# Reshaping a nanobody against a GIY-YIG nuclease family protein

The target was a GIY-YIG nuclease family protein from Oscillospiraceae: MDVKTRKKEILKEYKERAITGGAYVITNKVTGKMLLMCETDLKGSQNRFNFMSMTGSCFNSKLQKDWNEFGARSFTFTILEELEMKETQNIVEFKEDLKILEELWREKLGEDKLY

The starting binder was a nanobody: QVQLVESGGGLVQAGGSLRLSCAASGFTLSDYNVAWFRRAPGKEREFVAAIFVSGGETFYTDSVKGRFTISRDHAKNTVSLQMNSLRPEDTAVYYCAAMEPLASLNEDPDELYWGQGTRVTVSA

The site was mostly helical. One stretch of the target offered Arg6, Lys7 and Lys15 around the hydrophobic Ile10, Leu11 and Tyr14. Another ran from the acidic Glu39 and Asp41, through Asn47, Arg48 and Asn50, to a greasy patch of Phe51, Met54 and Phe59. The nanobody met these with all three binding loops, CDR1 to CDR3, and part of its framework. Numbering here is sequential along each chain and follows no antibody scheme.

Every structure and outcome was computed, with predicted complexes judged at their interface, and nothing was measured. Each trial altered the incumbent, meaning the best design so far.

Trial 1. E107F, in CDR3, left computed binding about level. The binder's glutamate had formed a salt bridge with the target's Arg6, whereas phenylalanine lay against the target's Lys7 and Ile10. Nonpolar contact apparently made up for the lost charge pair, and the starting design remained the incumbent.

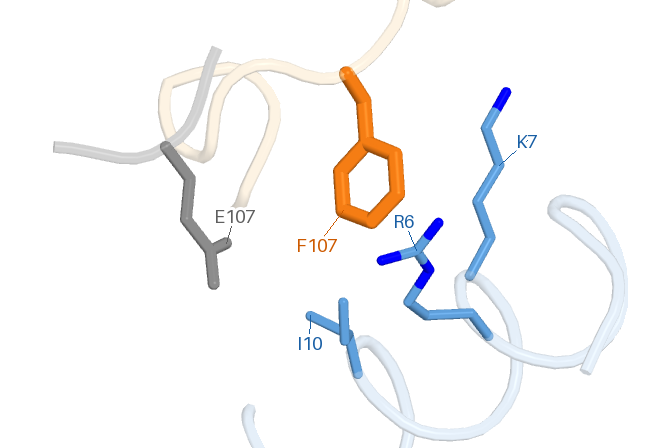
E107F is shown with the old binder laid onto the new pose, the old side chain gray, the new one orange, and target Arg6, Lys7 and Ile10 blue. The close-ups each come from a single predicted structure, whose polar contacts are dashed; the text counts only contacts that most of the models share.

Trial 2. With F52V, in CDR2, the modelled interface improved. The large ring had touched the target's Arg48, Phe51 and Phe59, while valine reached only Phe51. Some contacts disappeared elsewhere, but the binder's Ala50 now also met that ring, and its Leu102 settled against the target's Gln46 and Asn47. A smaller side chain may have let the surrounding loops seat more comfortably. Val52 was carried forward.

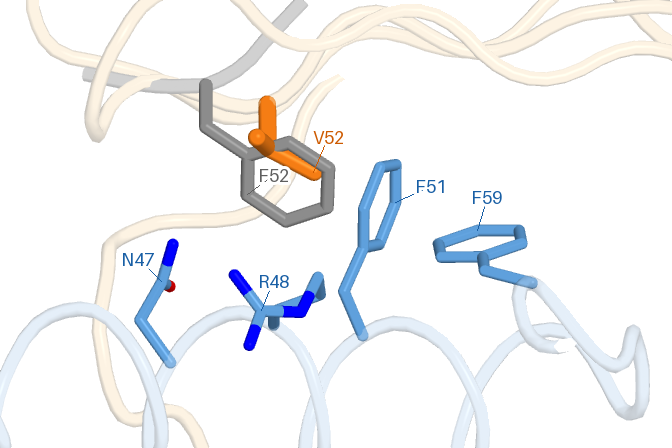
F52V is shown with target Asn47, Arg48, Phe51 and Phe59.

Trial 3. V34M, in CDR1, scored alongside the incumbent and was dropped. Valine had only grazed the target's Phe51, and methionine did the same. Small gains and losses appeared elsewhere, but the longer side chain found no new partner of its own.

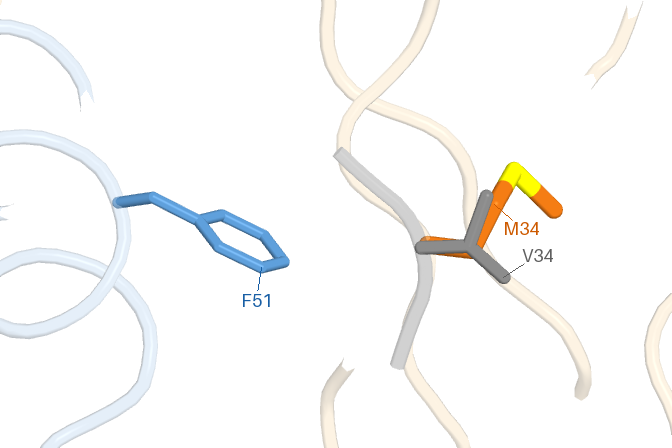
V34M appears beside target Phe51.

Trial 4. The predicted effect of L105M, in CDR3, was neutral. In the incumbent, leucine rested on the target's Phe49, Asn50 and Ser53, and methionine instead found Lys43, Gln46 and Ile79. One resting place seemed about as useful as the other, so Leu105 stayed.

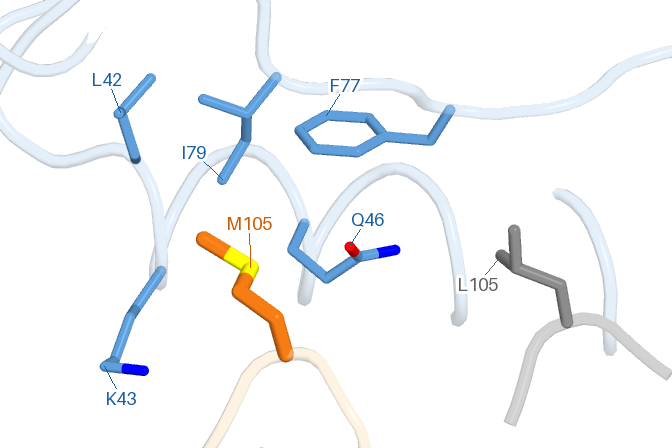
L105M is shown with target Leu42, Lys43, Gln46, Phe77 and Ile79, the old binder laid onto the new pose.

Trial 5. V34A made no appreciable difference in silico. Alanine still only brushed the target's Phe51, although the binder's neighboring Ala35 lost its contact with that ring. With both a larger and a smaller residue tolerated, position 34 appeared to contribute little to the interface. Valine remained.

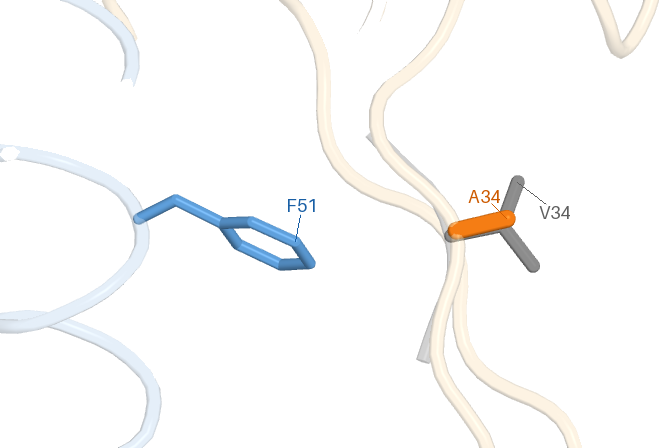
V34A is drawn next to target Phe51.

Trial 6. N33R, in CDR1, scored far below the incumbent. The binder's asparagine had hydrogen-bonded to the target's Asn47 while leaning on Phe51. With arginine, the complex could not be placed reliably, so there were no new contacts to interpret. A long, charged side chain plausibly could not fit where a short amide had served, and Asn33 was retained.

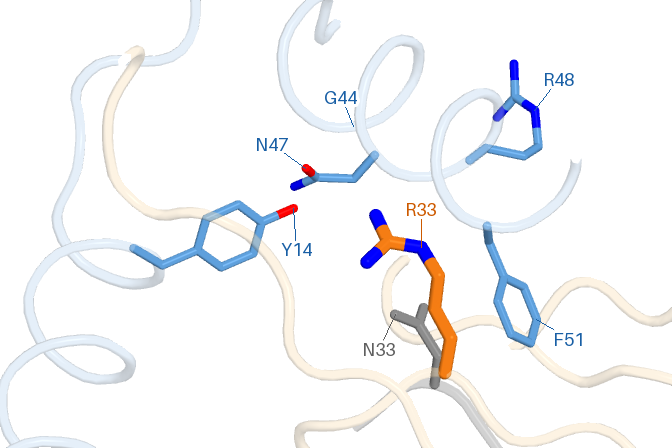
N33R is shown with target Tyr14, Gly44, Asn47, Arg48 and Phe51.

Trial 7. F59Y+A97V left the modelled interface about as good as before. In CDR2, tyrosine preserved the old ring's contacts with the target's Arg48 and Phe59. At the base of CDR3, valine just skimmed the target's Phe51, where alanine had had no steady partner. The binder shifted, trading some contacts for no net benefit, and neither replacement was adopted here.

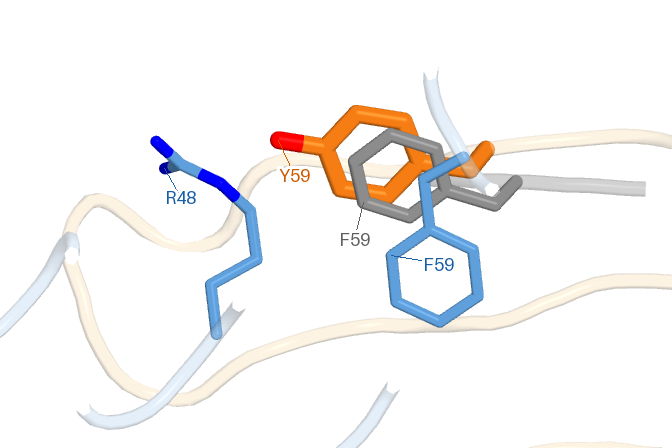
The binder's F59Y is drawn with the target's Arg48 and Phe59.

Trial 8. Computed binding held steady with S104G, in CDR3. Serine had made only glancing contact with the target's Met54, and glycine made no lasting contact at all. There was apparently little to lose by removing this side chain, and the incumbent stood.

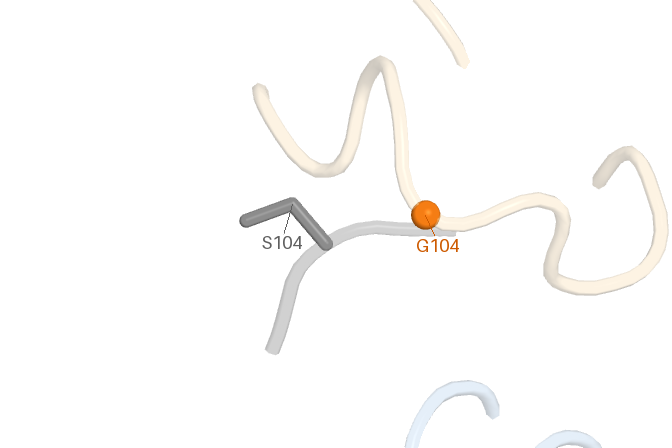
S104G is shown with the old binder laid onto the new pose and no target residue near enough to draw.

Trial 9. D31Q+F59V underperformed in silico. In CDR1, aspartate had touched the target's Leu11 and formed a salt bridge with Lys15, while neutral glutamine merely rested against that lysine. In CDR2, valine still reached the target's Phe59 but no longer Arg48. Losing either the charge pair or the broad aromatic face could have been responsible, and both replacements were discarded.

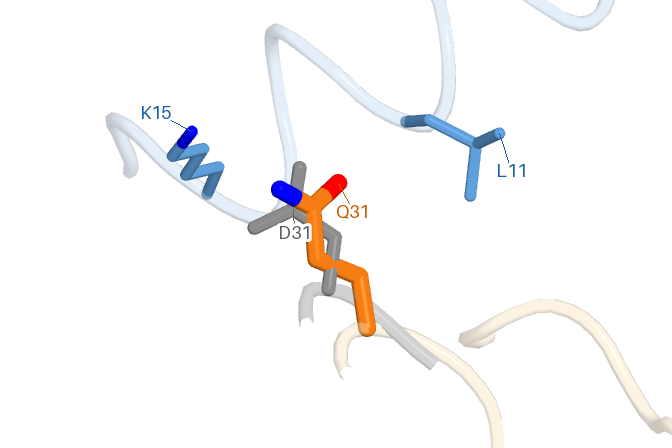
D31Q appears with target Leu11 and Lys15.

Trial 10. With A97V+L102N, both in CDR3, computed binding went up. Position 97 had no stable target contact before or after. At 102, leucine had lain against the target's Tyr14, Gln46 and Asn47, with a backbone hydrogen bond to Asn47. Asparagine gave up that packing, kept the bond and added another from its backbone to the target's Asn50. Meanwhile, the binder's Ala103 lost its own bond to Asn50 and nestled against the target's Tyr14, Lys43 and Gln46. This suggested a better-seated loop, though neither replacement was tested alone. Both were carried forward.

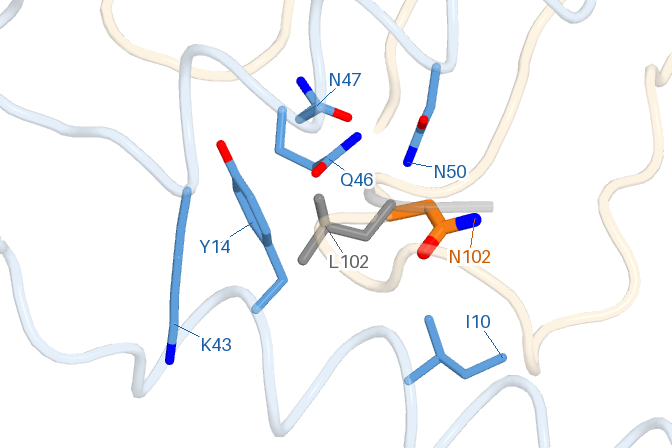
L102N is shown among target Ile10, Tyr14, Lys43, Gln46, Asn47 and Asn50.

Trial 11. N102S scored about the same as the new incumbent. Serine preserved the backbone hydrogen bonds to the target's Asn47 and Asn50 and added further bonds to both, but losses elsewhere included the salt bridge from binder Asp108 to target Arg6. Either small, neutral polar residue seemed able to support this loop, and Asn102 stayed.

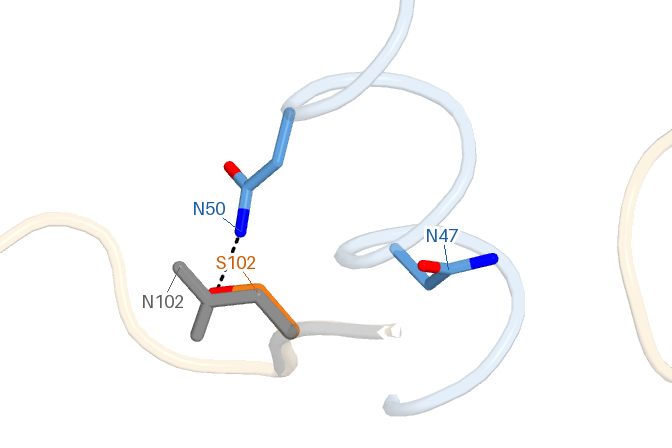
N102S is drawn with target Asn47 and Asn50.

Trial 12. The predicted effect of D110M, in CDR3, was positive. Aspartate had sat against the target's Met54, and methionine kept that contact while extending to Asn50, with no changes elsewhere. A flexible, nonpolar side chain probably suited this greasy neighbor better than a carboxylate, which is costly to withdraw from water. Met110 joined the incumbent.

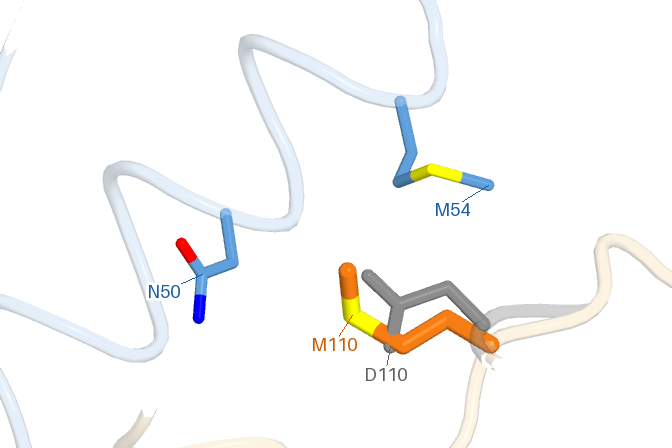
D110M appears beside target Asn50 and Met54.

Trial 13. S54R, in CDR2, outperformed the incumbent in silico. Serine had simply rested on the target's Gly44. Arginine kept that contact and reached further into the target, forming a salt bridge with Glu39 and hydrogen bonds to Ser45 and the backbone of Asp41. The backbone of the binder's Val53 also gained bonds to the target's Tyr14 and Asn47. This network apparently outweighed any repulsion from the target's nearby Arg48, and Arg54 was kept.

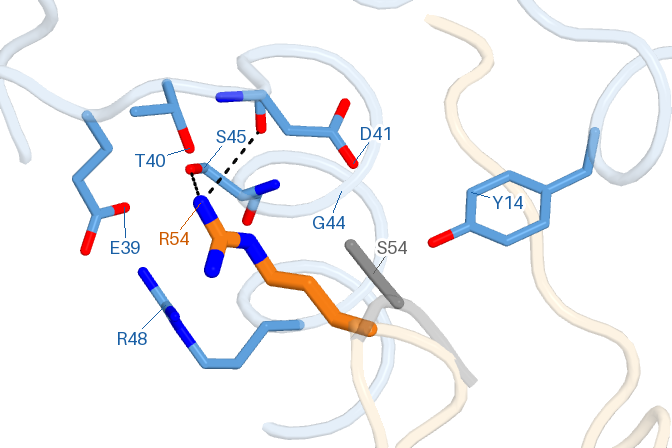
S54R is shown with target Tyr14, Glu39, Thr40, Asp41, Gly44, Ser45 and Arg48.

Trial 14. With V52T+E57D, both in CDR2, the modelled interface deteriorated sharply. Threonine lay against the target's Arg48, where valine had met Phe51. Aspartate maintained the glutamate's salt bridge to that same arginine, on a shorter arm. Between them, the binder's Val53 lost both backbone hydrogen bonds and its Arg54 lost the bridge to target Glu39. Added polarity, shorter reach or both may have pulled the loop out of place. The pair was rejected.

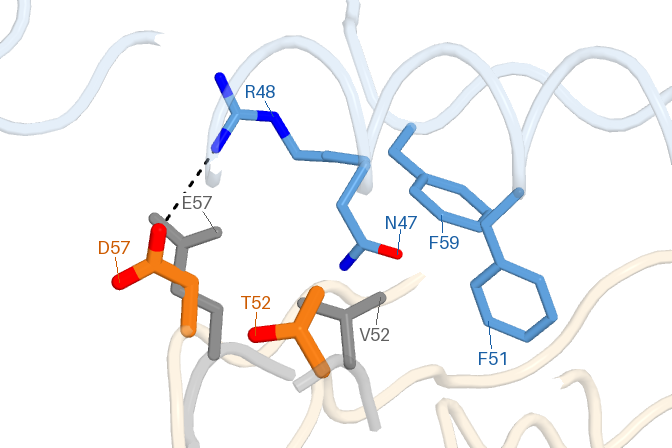
V52T+E57D is drawn with target Asn47, Arg48, Phe51 and Phe59.

Trial 15. N102D+P109W, both in CDR3, sent computed binding steeply down. The local contacts explained little. Aspartate retained the asparagine's contacts with the target's Ile10, Asn47 and Asn50. Tryptophan, like proline, touched the target's Val3, Arg6 and Ile10, and exchanged packing on Lys7 for a backbone hydrogen bond. Elsewhere, however, binder Arg54 lost its hydrogen bonds and binder Ala103 left the target's Tyr14. The new charge or bulk may have disturbed the wider fit, and neither replacement was kept.

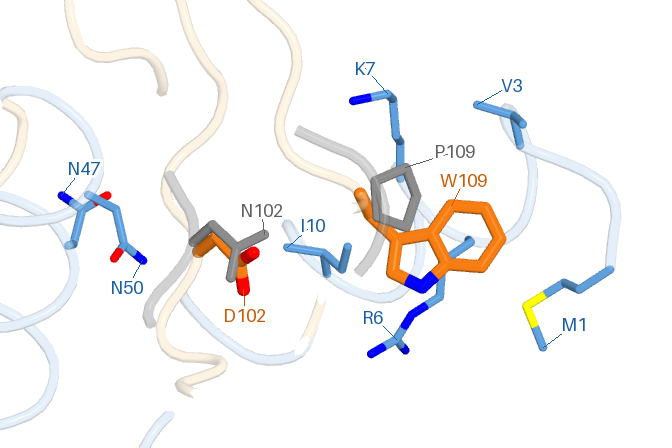
N102D+P109W is shown with target Met1, Val3, Arg6, Lys7, Ile10, Asn47 and Asn50.

Trial 16. For R54T+E100K, the predicted effect was negative. Threonine touched the target's Gly44 and hydrogen-bonded to Tyr14, but the arginine's network vanished, along with the backbone bonds of binder Val53. In CDR3, glutamate's salt bridge with the target's Lys7 gave way to a lysine lying against Lys7 and Leu11. Each replacement removed a complementary charge, so either could have contributed. The incumbent stood.

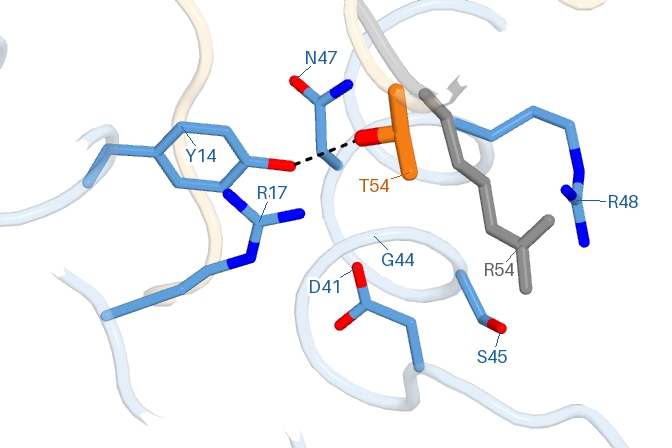
R54T appears with target Tyr14, Arg17, Asp41, Gly44, Ser45, Asn47 and Arg48.

Trial 17. V52F+A103R scored far below the incumbent. Phenylalanine again spread beyond the target's Phe51 to Arg48 and Phe59. In CDR3, alanine had fitted against the target's Tyr14, Lys43 and Gln46, whereas arginine lay along Ile10 and Tyr14. The binder moved, and although its Arg54 gained a salt bridge to target Asp41, its Asn33 and Val53 lost their hydrogen bonds. Excess bulk was a plausible cause, consistent with trial 2, but the two effects could not be separated. Both replacements were dropped.

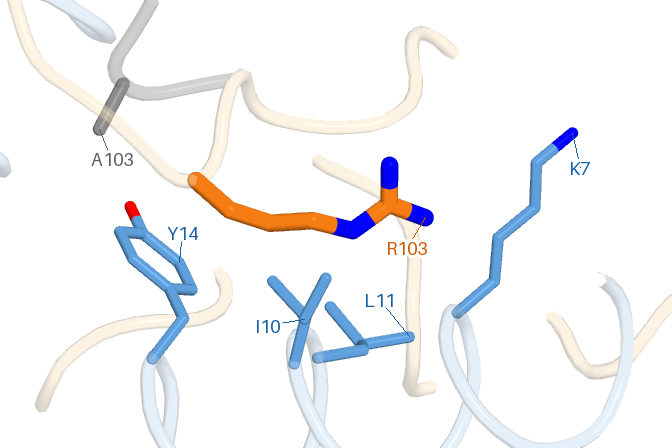
A103R is shown with target Lys7, Ile10, Leu11 and Tyr14, the old binder laid onto the new pose.

The best design overall was the incumbent from trial 13, carrying F52V+S54R+A97V+L102N+D110M. It scored far above the start, and its interface was predicted with confidence.

Its sequence was: QVQLVESGGGLVQAGGSLRLSCAASGFTLSDYNVAWFRRAPGKEREFVAAIVVRGGETFYTDSVKGRFTISRDHAKNTVSLQMNSLRPEDTAVYYCVAMEPNASLNEDPMELYWGQGTRVTVSA

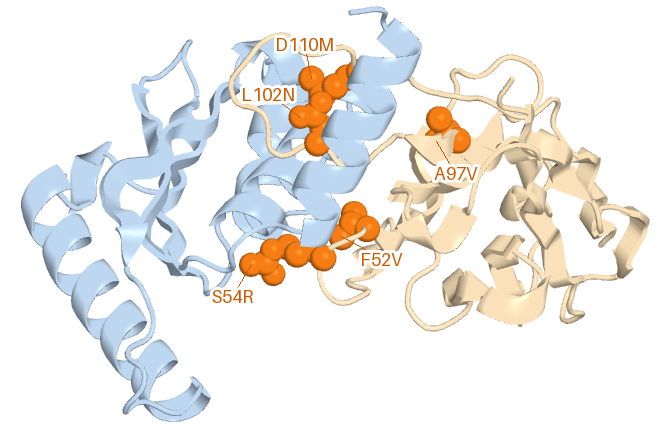
The whole final complex is shown with the target pale blue, the binder pale orange and the side chains that differ from the start as orange spheres.

So what did this target want from a binder? Around its Phe51, the predictions favored compact binder residues: Asn33, which also bonded to the target's Asn47, and a small hydrophobic valine at 52. Toward the target's Glu39 they favored a long, positive arginine at binder position 54, and beside the target's Met54, a nonpolar methionine at 110. The best-scoring CDR3 loops had a small, neutral polar residue at 102, with its backbone bonded to the target's Asn47 and Asn50, followed by alanine. Around this core, the binder's acidic residues at 31, 57, 100, 108 and 111 paired with target lysines and arginines, while its aromatic rings at 47 and 59 covered the target's Phe59.

The predictions were indifferent to the replacements tried at binder positions 34, 104, 105 and 107, and strongly disfavored arginine at 33. The other warnings came from pairs: added bulk at 52 and 103, a polar 52 with a shortened 57, an acidic 102 with tryptophan at 109, losing the acid at 31 with the ring at 59, and losing Arg54 while reversing the charge at 100. Overall, they favored side chains that matched the target's local chemistry and left room for the hydrogen bonds around its Asn47.